The target is a helix-turn-helix protein from Alphaproteobacteria.

Target sequence: MLDVTAESHNQSETLDLNALSASSFLTRVQLAPVIGFSLQTLKRWAGEGKGPRITYLENRPRYQVSDVLDWIEEGRK

Starting nanobody, numbered sequentially along the chain: QLQLVESGGGLVQAGGSMRLSCAASRNIVYDWVGWHRQAPGKQRELVAKILLVRITYADSVKGRFTISRDNTKNTVYLQMNSLKVEDTAVYYCAAIPLSERTPYWGQGTQVTVSS

The predicted pose of the binder on its target:
């Protein structure tokens, strides 16, 4: 039986803007709405060496907020 | 479409304080949002900007001005303290959605600092 509710995983799927800091790490699901791109795009960029810098924690891709902001501001220069 | 409306400007004595508001027509928490100002005969200059958790100020206003955001009201504020006559300008709110490069601008609000 598939658990179609995500409430059993509610620690990692929802972005808490009140707790967010430059040192926070985001999943791809959390990052996508922040930068306005799809999960598919983030995955493709990771394979192409594009997009925000990725930090692998326990072999899982994570995006540190400061790295995301650096990437955004570099694209605006 | 993004619409921005500035308010809170007016006349204030040097040394005084004033808070400007920029109300957006939608959530702007993920947008690059900034305050600019333009004094007569001068070019528009960035005063302060906020992008998610990152805030940057022009050197001329550091320690006197504070940018902040209320996400429940889709509003960005500029608290201006220790105002000087040279802060006299029209203040503009600007926002750049991350998927775009060109800012949306408000119509501006006049701030006049008298000696």
């Amino acid at each position: 039986m598939l658990d179609v509710t995500a409430e059993s995983h509610n620690q990692s799927e929802t972005l808490d803007l009140n707790a967010l800091s430059a040192s926070s790490f985001l999943t791809r699901v959390q990052l996508a709405p922040v930068i306005g791109f799809s999960l598919q795009t983030l995955k493709r960029w990771a394979g192409e060496g594009k997009g925000p810098r990725i930090t692998y924690l326990e072999n899982r891709p994570r995006y540190q907020v400061s790295d995301v902001l650096d990437w955004i501001e570099e694209g605006r220069k | 479409q993004l619409q921005l409306v500035e308010s809170g400007g007016g006349l204030v004595q040097a040394g005084g304080s004033m808070r400007l508001s920029c109300a957006a027509s939608r959530n702007i928490v993920y947008d690059w949002v900034g305050w600019h100002r333009q004094a007569p005969g001068k070019q528009r200059e960035l005063v302060a900007k906020i992008l998610l958790v990152r805030i940057t100020y022009a050197d001329s206003v550091k320690g006197r001005f504070t940018i902040s955001r209320d996400n429940t009201k889709n509003t960005v504020y500029l608290q201006m303290n220790s105002l000087k006559v040279e802060d006299t300008a029209v203040y503009y709110c600007a926002a750049i959605p991350l998927s775009e490069r060109t800012p949306y601008w408000g119509q501006g609000t006049q701030v006049t600092v008298s000696s």

Every structure and binding effect we look at here is computed rather than measured.

## Variant 1: L98→H

We begin in the binder's CDR3 with L98→H, and predicted affinity falls sharply. The leucine rests against the target's I35 and I72, whereas the histidine variant cannot be placed on the target with any certainty. A polar ring is probably a poor match for this greasy patch. The starting design remains the running best.

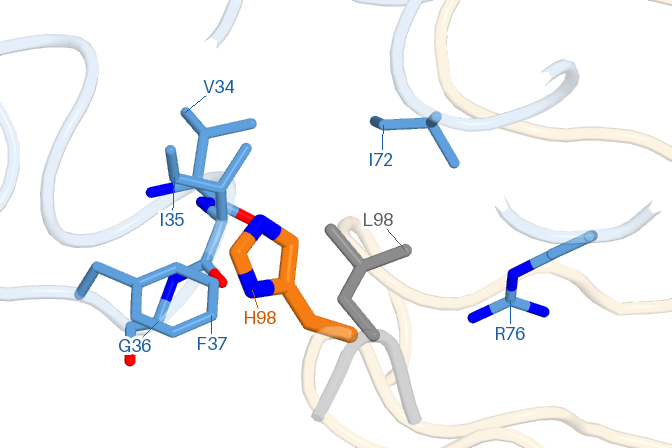
L98→H is laid onto the earlier pose, with the old side chain gray, the new one orange, and target residues including I35 and I72 blue. In every panel, a dashed line is a polar contact in that particular model; the text follows the consensus of the predictions, so the two can differ.

## Variant 2: W32→E

W32→E, in CDR1, is predicted to boost binding greatly. The tryptophan only grazes the target's E73 and R76. Glutamate lies against R76 and forms a salt bridge with it, so charge pairing is the likely reason. CDR3 also picks up contacts with target V34, I35 and G36. We carry E32 forward.

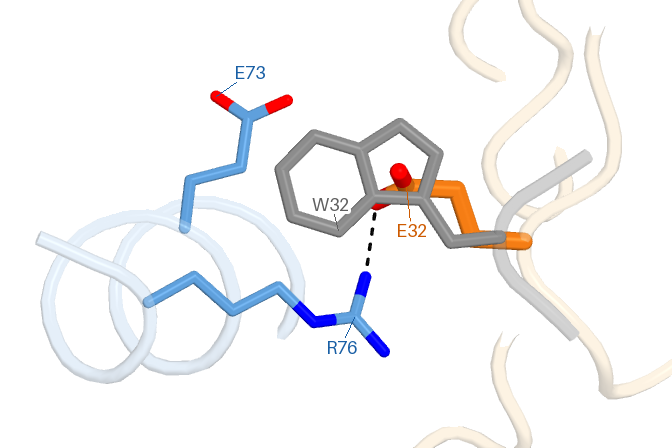
W32→E is shown beside target E73 and R76.

## Variant 3: I96→K

With I96→K in CDR3, predicted affinity decreases. Isoleucine leans on the target's R76, while lysine finds no lasting partner, plausibly because the two positive charges repel. The binder's R54 also loses its salt bridge to target E73. We leave this swap behind.

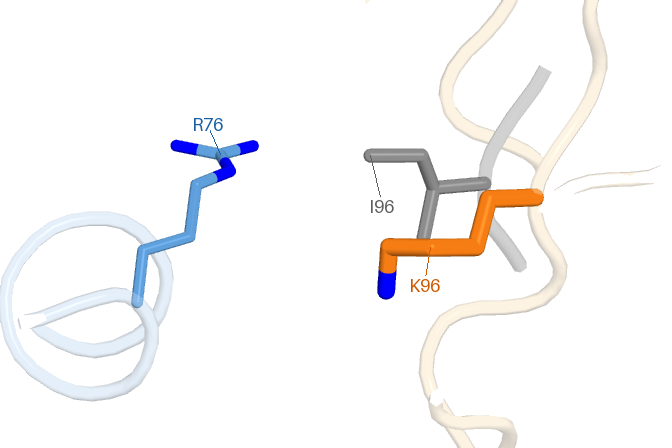
I96→K appears with target R76.

## Variant 4: L52→I

Moving to CDR2, L52→I is predicted to destabilize the complex. Leucine reaches both L20 and L69 of the target, but isoleucine keeps only L69. The two side chains have the same atoms, which suggests that branching close to the backbone fits less well here. The running best keeps L52.

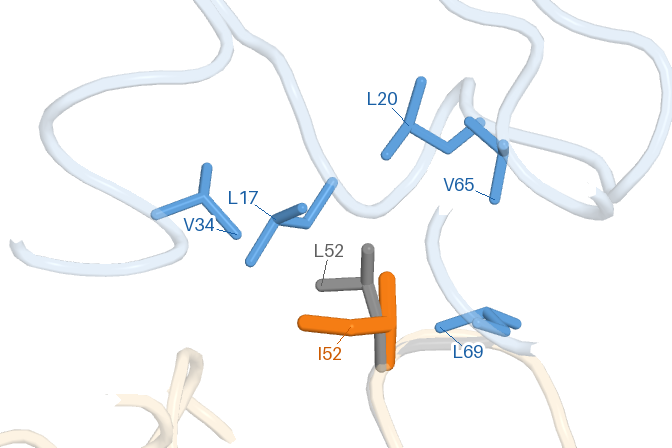
L52→I is drawn among target L17, L20, V34, V65 and L69.

## Variant 5: I96→L + L98→V

Now two CDR3 swaps arrive together, I96→L + L98→V, and the modelled interface improves. Position 96 still touches the target's R76. The smaller valine at 98 holds on to target I35 and I72 but gives up V34, which the binder's L52 now meets. The hydrophobic side chains may fit together more comfortably, even though binder K49 loses its salt bridge to target E73. This comparison cannot credit either swap alone, and both enter the running best.

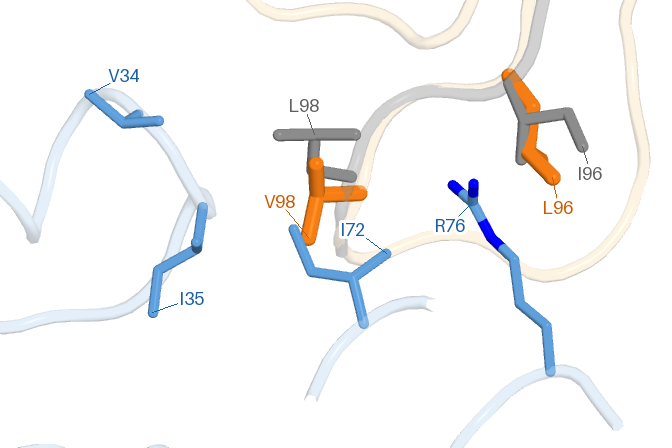
I96→L + L98→V is shown with target V34, I35, I72 and R76.

## Variant 6: E32→D

Shortening the CDR1 acid with E32→D leaves predicted affinity about the same. Aspartate keeps both the contact and the salt bridge with the target's R76, so charge seems to matter more here than length. We stay with E32.

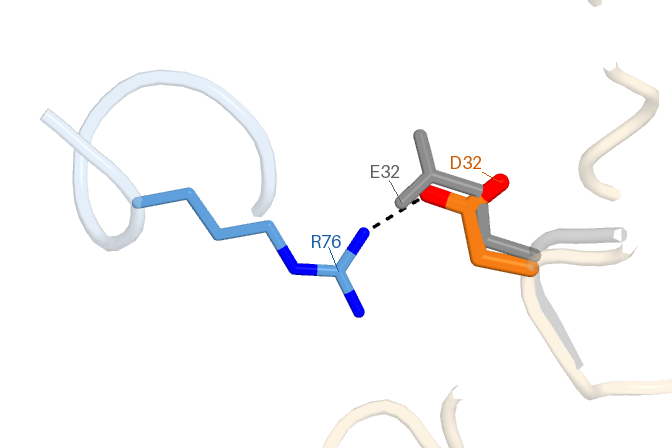
E32→D is pictured next to target R76.

## Variant 7: V98→L

V98→L restores the earlier CDR3 leucine, and the modelled interface deteriorates badly. Either residue touches the target's I35 and I72, but with leucine the binder's L52 loses target V34 and L69. The extra bulk may disturb the neighbouring packing. So, with L96 in place, the predictions clearly prefer valine, and we keep it.

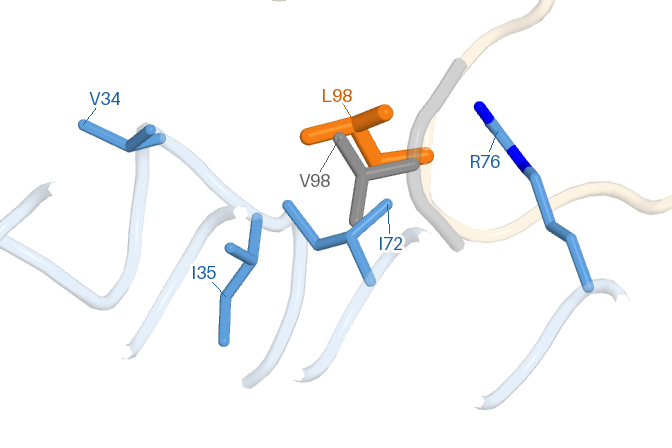
V98→L is seen with target V34, I35, I72 and R76.

## Variant 8: L52→W

Back in CDR2, L52→W is predicted to diminish binding. Leucine touches the target's V34 and L69, and tryptophan adds L17, I35, V68 and I72. Meanwhile, binder V29, Y30 and V53 lose target L17, P33 and S21, respectively. The big ring apparently gains its contacts at its neighbours' expense, which is why we judge the whole interface. L52 stays.

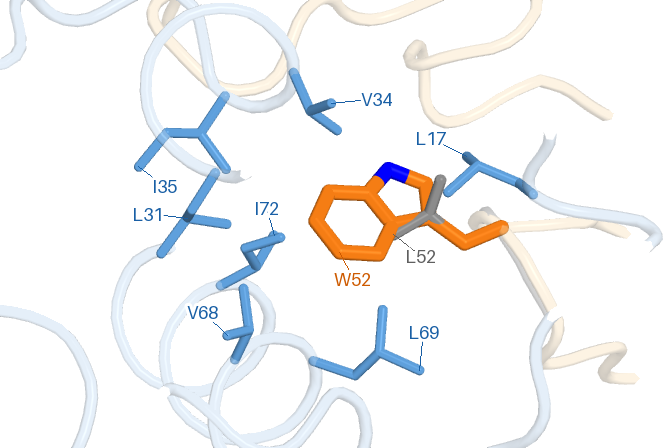
L52→W is shown with target residues including L17, V34, I35, L69 and I72.

## Variant 9: R54→L + L96→W

Predicted affinity decreases steeply with R54→L + L96→W, a pair spanning CDR2 and CDR3. Beforehand, the arginine forms salt bridges with the target's D70 and E73, and the leucine lies against target R76. Afterwards, there is no reliable binding arrangement to inspect. Lost charge pairing, added bulk or both could be responsible. Neither swap is kept.

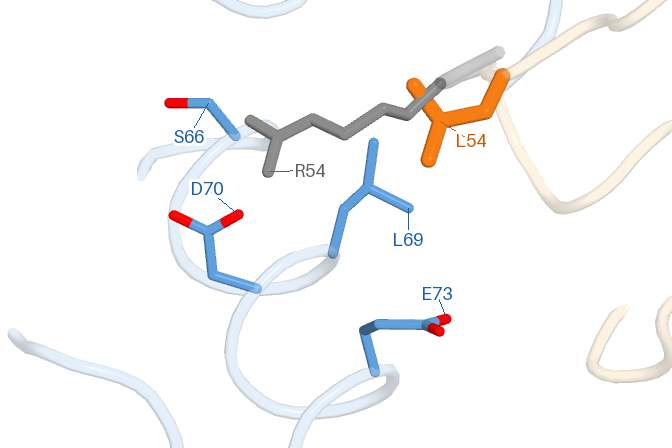
R54→L is drawn with target S66, L69, D70 and E73.

## Variant 10: Y30→F + R101→Q

Y30→F + R101→Q is predicted to destabilize the complex severely. In CDR1, the tyrosine covers the target's L15, L17, P33 and V34. With phenylalanine the binder shifts, the ring sits among target residues such as L26, V65 and V68, and binder E32 no longer rests against target R76. Position 101, in CDR3, has no stable contact before or after. That points toward the missing hydroxyl, although the pair cannot prove it. The running best is unchanged.

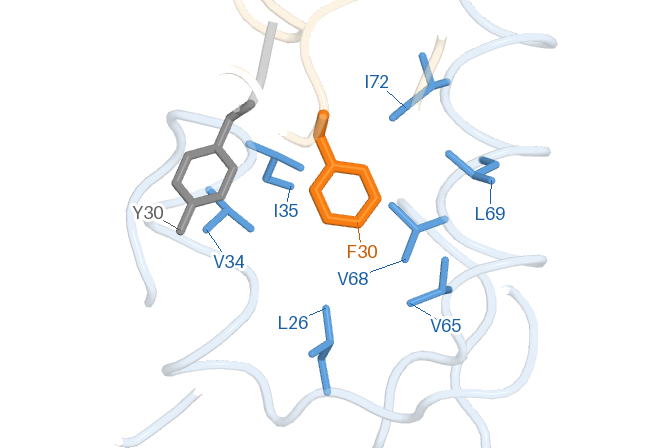
Y30→F appears among target L26, V34, I35, V65, V68, L69 and I72.

## Variant 11: R54→K

R54→K, in CDR2, makes little difference to predicted affinity. Lysine still touches the target's L69 and pairs with E73, although the salt bridge to D70 goes. A long, positive side chain seems to be enough. We retain arginine.

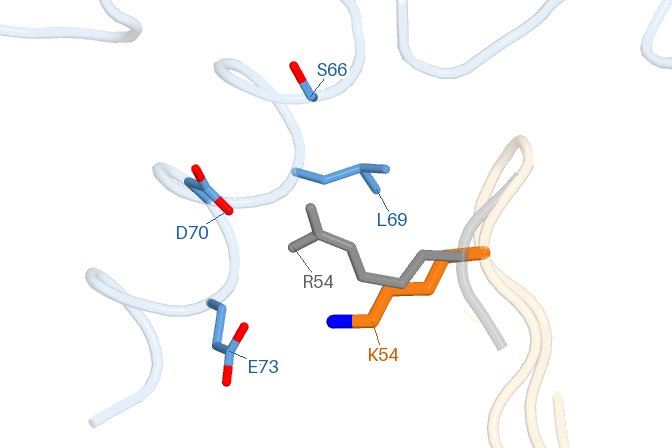
R54→K is shown alongside target S66, L69, D70 and E73.

## Variant 12: Y30→I

With Y30→I in CDR1, predicted affinity falls a long way. Isoleucine keeps the target's V34 but loses L15, L17 and P33. A short, branched side chain presumably cannot span the surface that the tyrosine ring covers. Y30 remains.

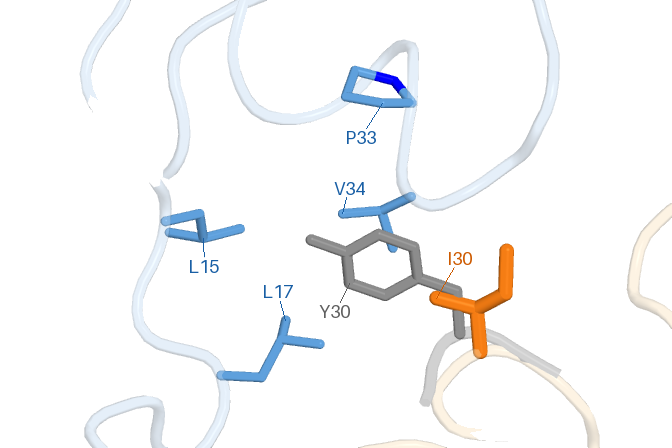
Y30→I is pictured with target L15, L17, P33 and V34.

## Variant 13: V29→N

Next door in CDR1 comes V29→N, and predicted affinity rises. Both side chains touch the target's L17, and the binder's framework residue N71 now joins them there. The loop may settle a little differently, but the contacts at position 29 do not themselves explain the gain. N29 becomes part of the running best.

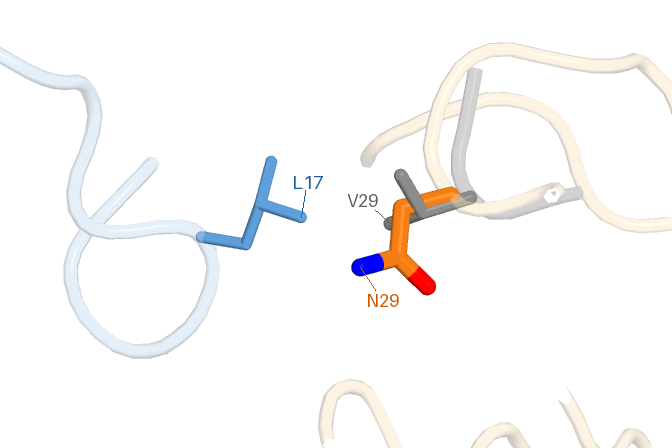
V29→N is drawn beside target L17.

## Variant 14: R54→Y

The CDR2 swap R54→Y is predicted to diminish binding drastically. Arginine lies along the target's L69 and pairs with D70 and E73, while the tyrosine variant has no dependable placement. Since lysine is tolerated here, losing the positive charge is the likeliest cause. We keep R54.

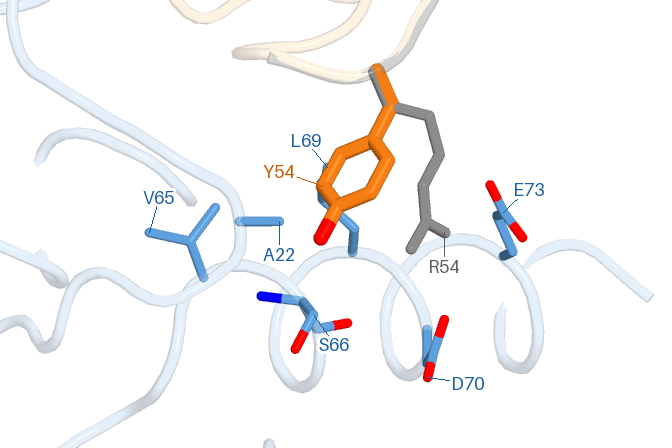
R54→Y is laid onto the earlier pose, with target residues including L69, D70 and E73.

## Variant 15: Y30→I

Y30→I returns, this time beside N29, and the modelled interface again deteriorates greatly. Of the tyrosine's target partners, L15, L17, P33 and V34, only V34 remains. The new neighbour evidently does not make up for the missing ring, so tyrosine stays.

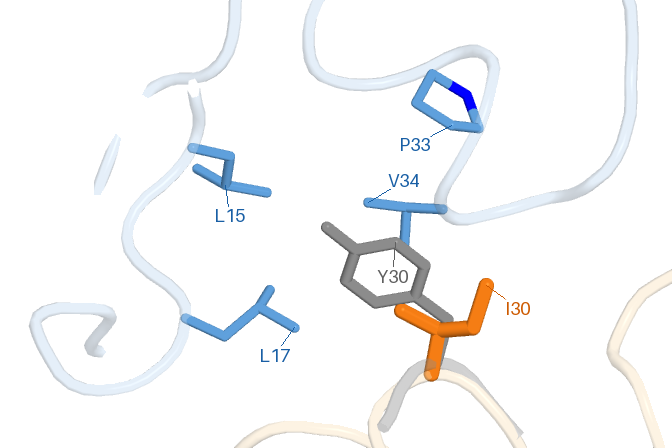
Y30→I is shown against target L15, L17, P33 and V34.

## Variant 16: E32→D

When E32→D is repeated with N29 present, predicted affinity holds roughly steady. Either acid forms the salt bridge with the target's R76. With aspartate, binder P97 loses its backbone hydrogen bond to that arginine and the positive binder K49 comes close to it, with little apparent net effect. E32 is retained.

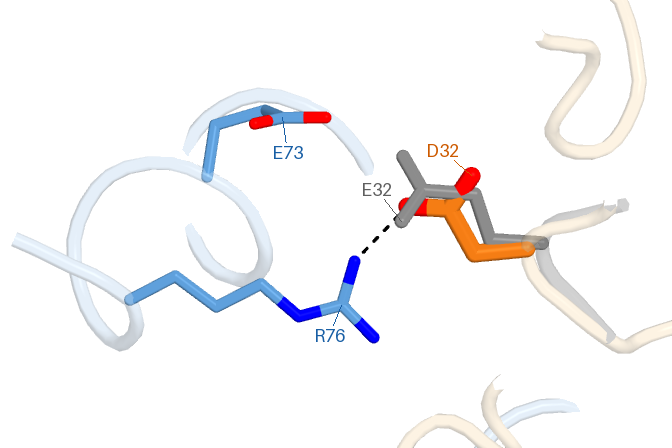
E32→D appears with target E73 and R76.

## What this target wants

The best design overall carries V29→N + W32→E + I96→L + L98→V. Its predicted affinity is far higher than that of the start, and its interface is modelled with confidence.

Final sequence: QLQLVESGGGLVQAGGSMRLSCAASRNINYDEVGWHRQAPGKQRELVAKILLVRITYADSVKGRFTISRDNTKNTVYLQMNSLKVEDTAVYYCAALPVSERTPYWGQGTQVTVSS

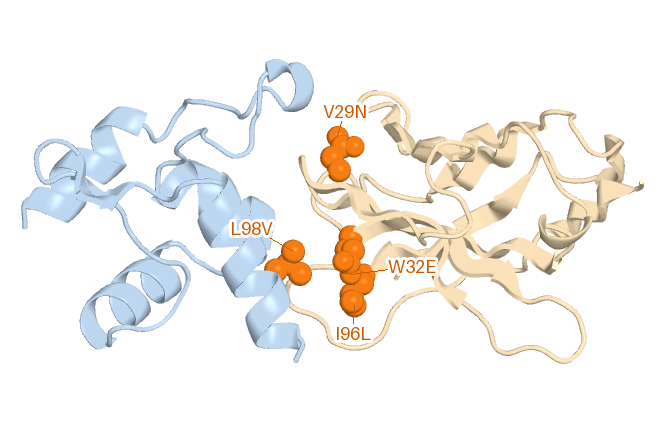
The whole final complex shows the target in pale blue, the binder in pale orange, and the side chains that differ from the start as orange spheres.

So what do the predictions favor? First, matched charges. They favor an acid at binder position 32 facing target R76, where glutamate and aspartate do about equally well, and arginine or lysine at 54 facing the target's acidic D70 and E73.

Second, they favor hydrophobic side chains of a particular size and shape. Tyrosine at binder position 30 spans target L15, L17, P33 and V34. The binder's L51, L52 and V53 cover the surface around target L20 and L69. Valine at 98 meets target I35 and I72, in combination with leucine at 96 against target R76. Asparagine is also preferred to valine at 29, for less obvious reasons.

As for what to avoid, the predictions go against an uncharged residue at 54, lysine at 96, isoleucine at 30, isoleucine or tryptophan at 52, and histidine at 98, as well as leucine there when 96 is also leucine. A side chain that touches more of this target can still lower predicted affinity, so watch what happens to its neighbours.